# Substitutions in a minibinder against SpoVG

The target is the bacterial putative septation protein SpoVG.

Target sequence: MEITDVRVRKLTNTGKMRALVSVTLDDAFVVHDIKVIEGEKGLFIAMPSRKASDGIFRDIAHPINTETRNIMQKLILDSYIKSLDEPDDVVTSSKEAEKVEVLV

Starting binder sequence: SNNYYFKKYKLMQAKQVKVMLEQYHDPKMFAQKVWVYIGELDVKDEMLVVTIRVLKQQLSKKRYREFVYQLGDVFGYSDKKMKKLIKKAQ

Predicted starting complex, target first:
């Protein structure tokens, strides 16, 4: 199973959540709301979860083996880091910041 | 010290940890998800004690040590601080 598309929507506030990510698998299936998180030891991803009626959060999608997890995390984090460089303010003339960043 | 809301948080954390153990076999993924849920709470150390207690009850000694190590690493806590929390979780 192959990741065939990664779309990053950067968040512009100062919280620990840096981006929301959607990944497409085999050009056929998408997982939304994967999170890029700034932790104490650097960036990591968190899979989407839902709060059930009992108040407990359960992941609605997640990798089931270490190899898939590592490939997914590396690709997502690389895409997030690239998204930071693309709107690099090296040639910023207006000082207006983009409110939403999407990698296509 | 234990009001209604604090007692409720402890019960919910214990239940949450059990569900997370069903979904996460990797100690680092588990610890990262715990940090996502409790890492910015005023009562994060108390919730971490609850987490450690559940891990001790549910895991083999080997798996318990791996999971607790990753909790300390992910939270950025010293060995000294983790030893205090582990003692409280007895």
């Amino acid at each position: 199973m192959e990741i065939t598309d990664v779309r990053v929507r950067k968040l512009t506030n100062t919280g620990k959540m840096r981006a929301l990510v959607s990944v497409t698998l085999d050009d056929a299936f998408v997982v939304h709301d994967i999170k890029v998180i700034e932790g104490e030891k650097g960036l990591f991803i968190a899979m989407p979860s839902r709060k059930a009626s009992d108040g407990i959060f359960r992941d609605i999608a997640h990798p089931i083996n270490t190899e898939t997890r590592n490939i997914m995390q590396k690709l997502i984090l690389d895409s997030y880091i690239k998204s930071l460089d693309e709107p690099d303010d090296v040639v910023t003339s207006s000082k207006e910041a983009e409110k939403v960043e999407v990698l296509v | 010290s234990n009001n209604y809301y604090f007692k409720k948080y402890k019960l919910m954390q214990a239940k949450q940890v059990k569900v997370m153990l069903e979904q996460y076999h990797d100690p680092k993924m588990f610890a990262q998800k715990v940090w996502v849920y409790i890492g910015e709470l005023d009562v994060k150390d108390e919730m971490l004690v609850v987490t450690i207690r559940v891990l001790k009850q549910q895991l083999s000694k080997k798996r318990y040590r791996e999971f607790v190590y990753q909790l300390g690493d992910v939270f950025g806590y010293s060995d000294k601080k983790m030893k205090k929390l582990i003692k409280k979780a007895q």

All structures and effects described here come from computational prediction, so real binding may differ.

## Trial 1: M to F at position 29

This substitution is predicted to tighten the binder's hold on the target. In the binder's second helix, M29 packs against target R69, whereas F29 also reaches N70. The broad ring probably covers this target helix better. The variant becomes the working design.

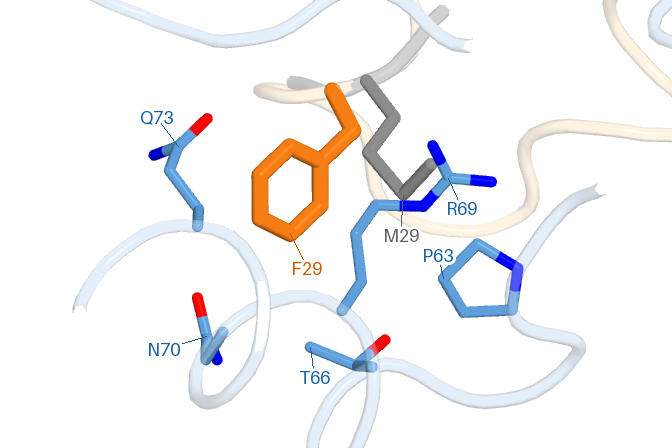
M to F at position 29, with the old side chain gray, the new one orange, and target residues including R69 and N70 blue. In every panel, a dashed line is a polar contact in that particular model; the text follows the consensus of the predictions, so the two can differ.

## Trial 2: F to M at position 29, E to G at position 40

Should the binder carry both substitutions, its predicted affinity falls sharply. M29 gives up target N70, and G40 loses the glutamate's packing on target K16. Glycine may also loosen the second helix, adding to the cost of removing the ring. Neither is kept.

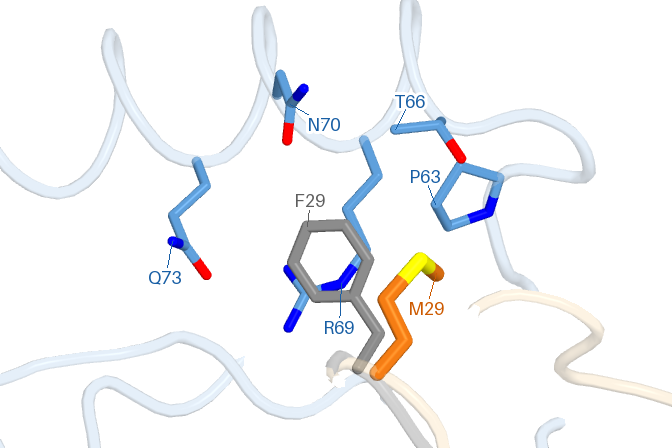
F to M at position 29, near target R69 and N70.

## Trial 3: F to M at position 29, E to F at position 40

This variant performs far worse than the working design in the prediction. M29 again loses target N70. F40 still packs on target K16 but cannot complement its positive charge, which may contribute. The pair is dropped.

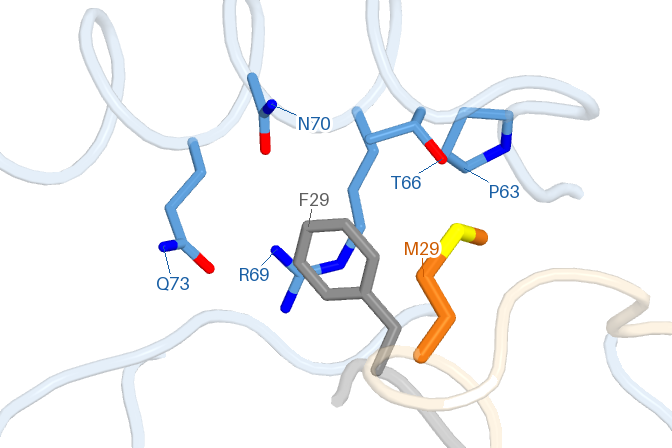
F to M at position 29, beside target T66, R69 and N70.

## Trial 4: D to Q at position 73

With this substitution, affinity is expected to decrease. In the binder's fourth helix, D73 forms a salt bridge with target K41, while neutral Q73 offers a hydrogen bond instead. The charge appears to matter, and D73 stays.

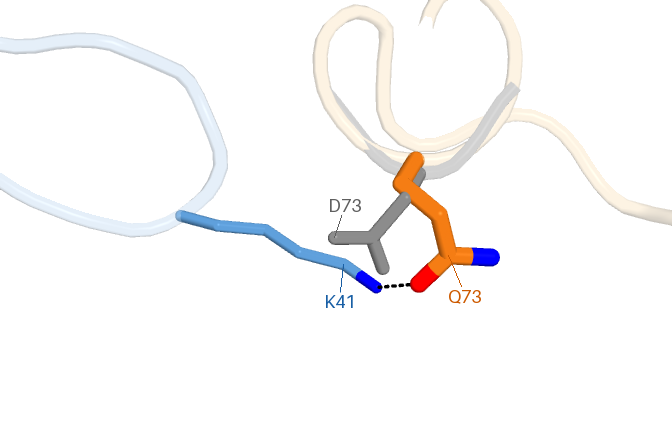
D to Q at position 73, beside target K41.

## Trial 5: Q to I at position 32

Once isoleucine is in the sequence, modelled affinity is much lower. Like the glutamine, it packs on target F44, but binder W35 and V36 lose that ring, and binder Y24 loses target R69. The branched side chain may disturb how the second helix sits. Q32 is retained.

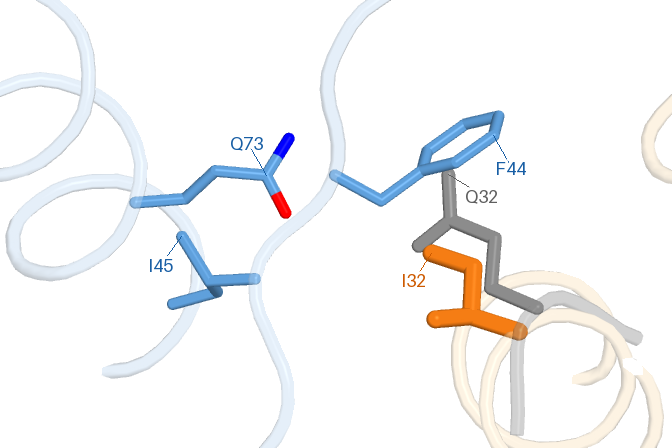
Q to I at position 32, near target F44, I45 and Q73.

## Trial 6: W to Y at position 35, G to A at position 76

With these substitutions applied, predicted binding is enhanced. Binder Y35 gives up the tryptophan's packing on target I37 and E38 but adds hydrogen bonds to target K16 and E40, whose charged ends suit a hydroxyl. In a binder loop, A76 packs on target E40, which the glycine only grazes.

Elsewhere, binder K15 gains a salt bridge with target D54, and binder E40 leaves target K16. Either substitution could supply the benefit, and both enter the working design.

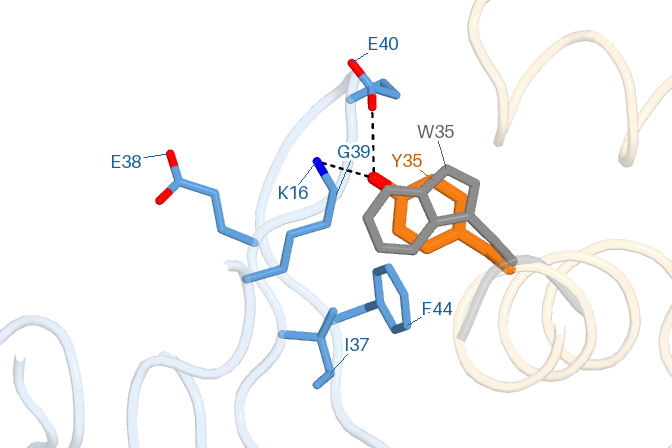
W to Y at position 35, among target K16, I37, G39, E40 and F44.

## Trial 7: F to K at position 29, E to L at position 40

These substitutions leave the predicted hold looser. Binder F29 now covers target T66, R69 and N70. K29 keeps only R69, a like charge, and adds a hydrogen bond to target Q73, while binder L40 packs on target K16. The new contacts apparently cannot replace the ring, and the pair is discarded.

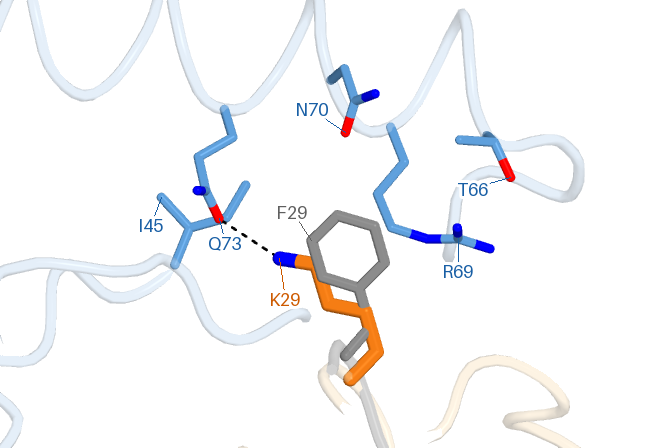
F to K at position 29, near target T66, R69, N70 and Q73.

## Trial 8: D to W at position 26

Should the binder carry tryptophan here, its expected affinity drops steeply. D26 only brushes target T66, yet the variant has no reliable predicted placement, so contacts cannot explain the loss. The aspartate may shape the loop leading into the binder's second helix. It stays.

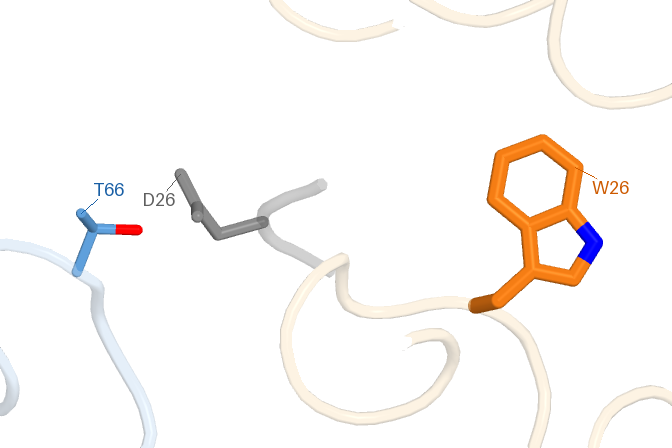
D to W at position 26, overlaid on the earlier design's pose near target T66.

## Trial 9: F to M at position 29

This variant is computed to perform worse than the working design. M29 keeps target R69 but loses T66 and N70. Binder K33 and E40 gain backbone hydrogen bonds to the target, apparently without compensating. Tested alone, the reversal supports the value of F29, which remains.

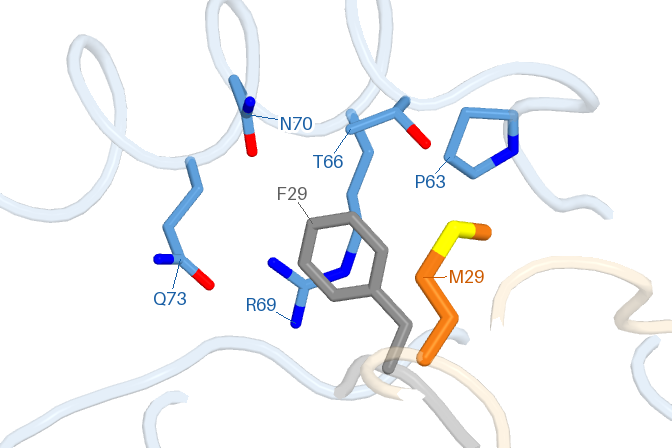
F to M at position 29, facing target T66, R69 and N70.

## Trial 10: V to E at position 36, F to M at position 75

With this pair, predicted affinity stays about the same. Binder E36 keeps the valine's contact with target I37, trades F44 for A46, and forms a salt bridge with target K35. Binder position 75 hardly meets target E40 with either residue. Gains and losses may cancel, and the working design is unchanged.

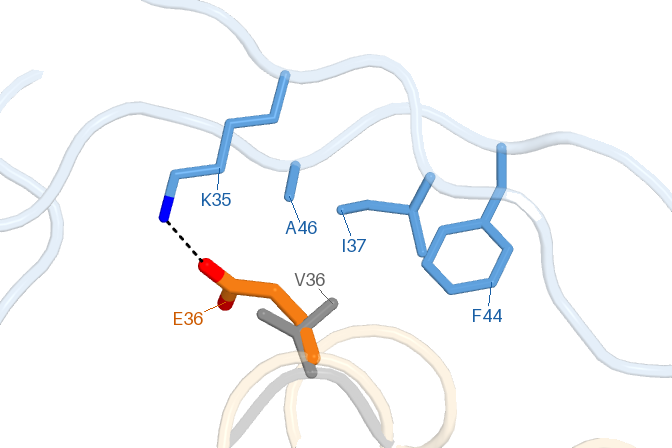
V to E at position 36, among target K35, I37, F44 and A46.

## Trial 11: K to V at position 15, Q to R at position 23

Once both are in the binder's first helix, computed affinity is lower. V15 still packs on target I56 but loses the salt bridge to D54. R23 keeps the hydrogen bond to the backbone of target D59 and reaches H62, but brings positive charge close to target R58. Repulsion is plausible, though untested alone. Neither is adopted.

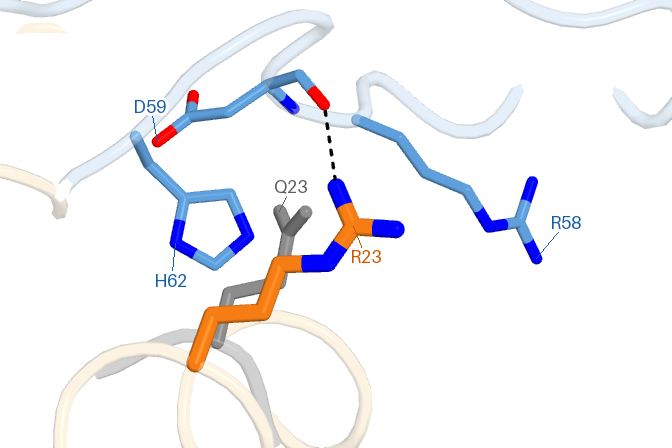
Q to R at position 23, near target R58, D59 and H62.

## Trial 12: D to G at position 26, A to S at position 76

With these loop substitutions applied, predicted binding is greatly reduced. Binder D26 lightly touches target T66 and A76 packs on target E40, but the variant cannot be placed confidently enough to compare contacts. Losing the aspartate is a suspect, given trial 8, although serine may contribute. Both are set aside.

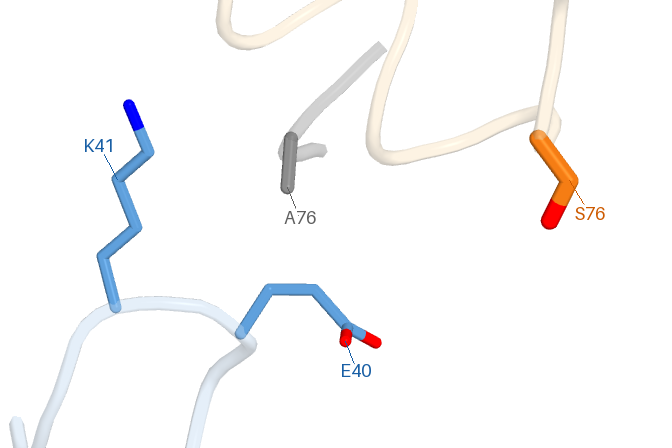
A to S at position 76, overlaid on the earlier design's pose near target E40 and K41.

## Trial 13: K to L at position 15, D to Y at position 26

This pair leaves the modelled hold much looser, again without a dependable pose. Leucine cannot reproduce binder K15's salt bridge to target D54. However, large and small replacements for binder D26 now share this outcome, suggesting a need for aspartate itself. The working design stands.

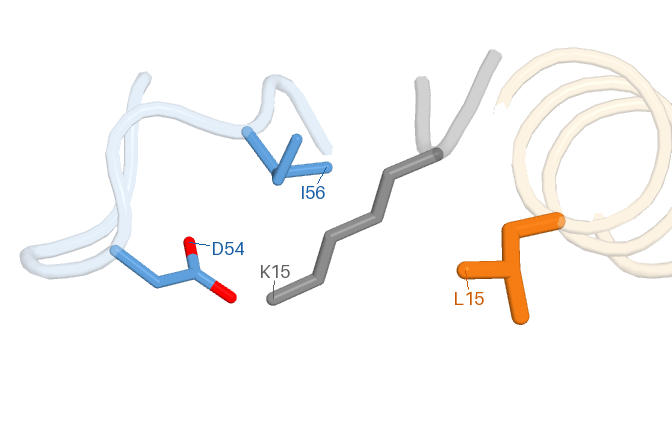
K to L at position 15, overlaid on the earlier design's pose near target D54 and I56.

## Trial 14: Y to F at position 24, F to M at position 29

Should the binder carry both, its predicted affinity falls. Without the hydroxyl, loop residue F24 loses the hydrogen bond to target D59 and most of its packing, while M29 loses target T66 and N70. M29 alone is already unfavorable, so the hydroxyl's contribution is uncertain. Neither is kept.

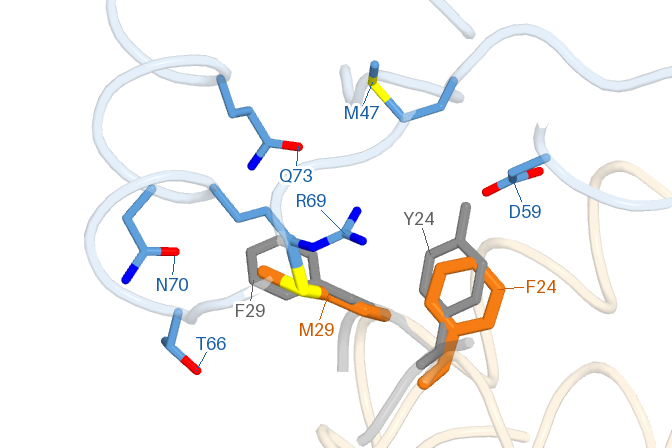
Y to F at position 24 and F to M at position 29, near target D59, T66, R69 and N70.

## Trial 15: K to R at position 15

This variant is predicted to perform on par with the working design. Binder R15 still packs on target I56 but lacks the salt bridge to D54, suggesting that this bridge is dispensable. K15 is retained.

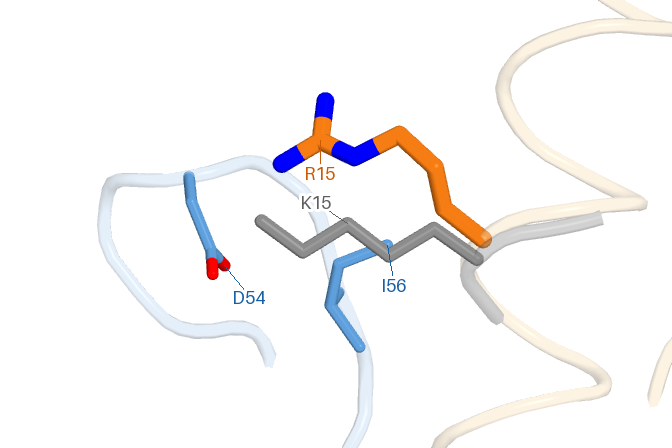
K to R at position 15, beside target D54 and I56.

## Trial 16: K to Y at position 33

With tyrosine here, affinity is expected to decrease. Binder K33 forms a salt bridge with target D59, whereas Y33 packs on it and hydrogen bonds to its side chain and backbone. Binder V36 also loses target I37. Charge pairing seems to suit this site better than added contact, and K33 stays.

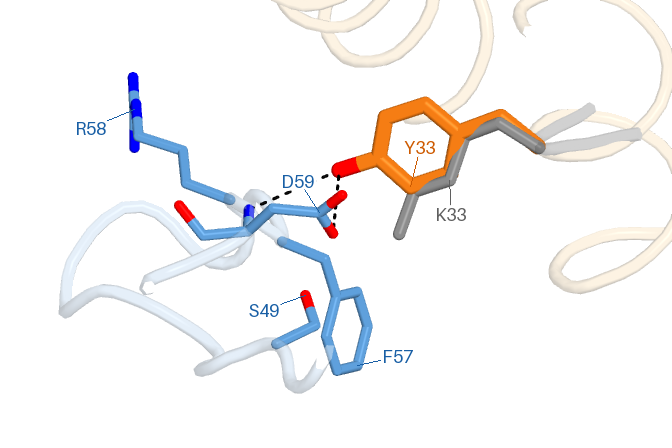
K to Y at position 33, near target S49, F57, R58 and D59.

## The resulting design

The best design comes from trial 6 and carries M to F at position 29, W to Y at position 35 and G to A at position 76. It is predicted to bind far better than the starting design, with a confidently modelled interface.

Final binder sequence: SNNYYFKKYKLMQAKQVKVMLEQYHDPKFFAQKVYVYIGELDVKDEMLVVTIRVLKQQLSKKRYREFVYQLGDVFAYSDKKMKKLIKKAQ

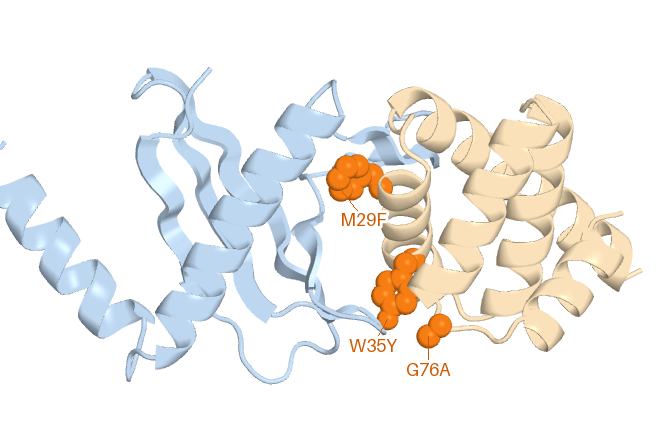
The final complex, with the target pale blue, the binder pale orange, and side chains that differ from the start as orange spheres.

## What this target wants from a binder

The predictions favor an aromatic ring at binder position 29, against target T66, R69 and N70. They also favor complementary charges, with binder K33 at target D59 and binder D73 at target K41. Tyrosine at 35 and alanine at 76 are favored as a pair around target E40.

The binder's first helix lies along target I56 to D59, using M12, K15, Q16, V19 and Q23, and binder Y24 adds a hydrogen bond to D59. Binder Q32 and V36 cover target F44, and Y37 meets target F57. Several of these positions are never varied, so their preferences remain open.

Arginine at 15 appears tolerated, as does glutamate at 36 together with methionine at 75. The predictions argue against isoleucine at 32, neutral replacements at 33 or 73, and replacing D26, despite its faint contact. More tentatively, they discourage placing positive charge beside target R58 and replacing binder E40, changes tested only alongside other substitutions.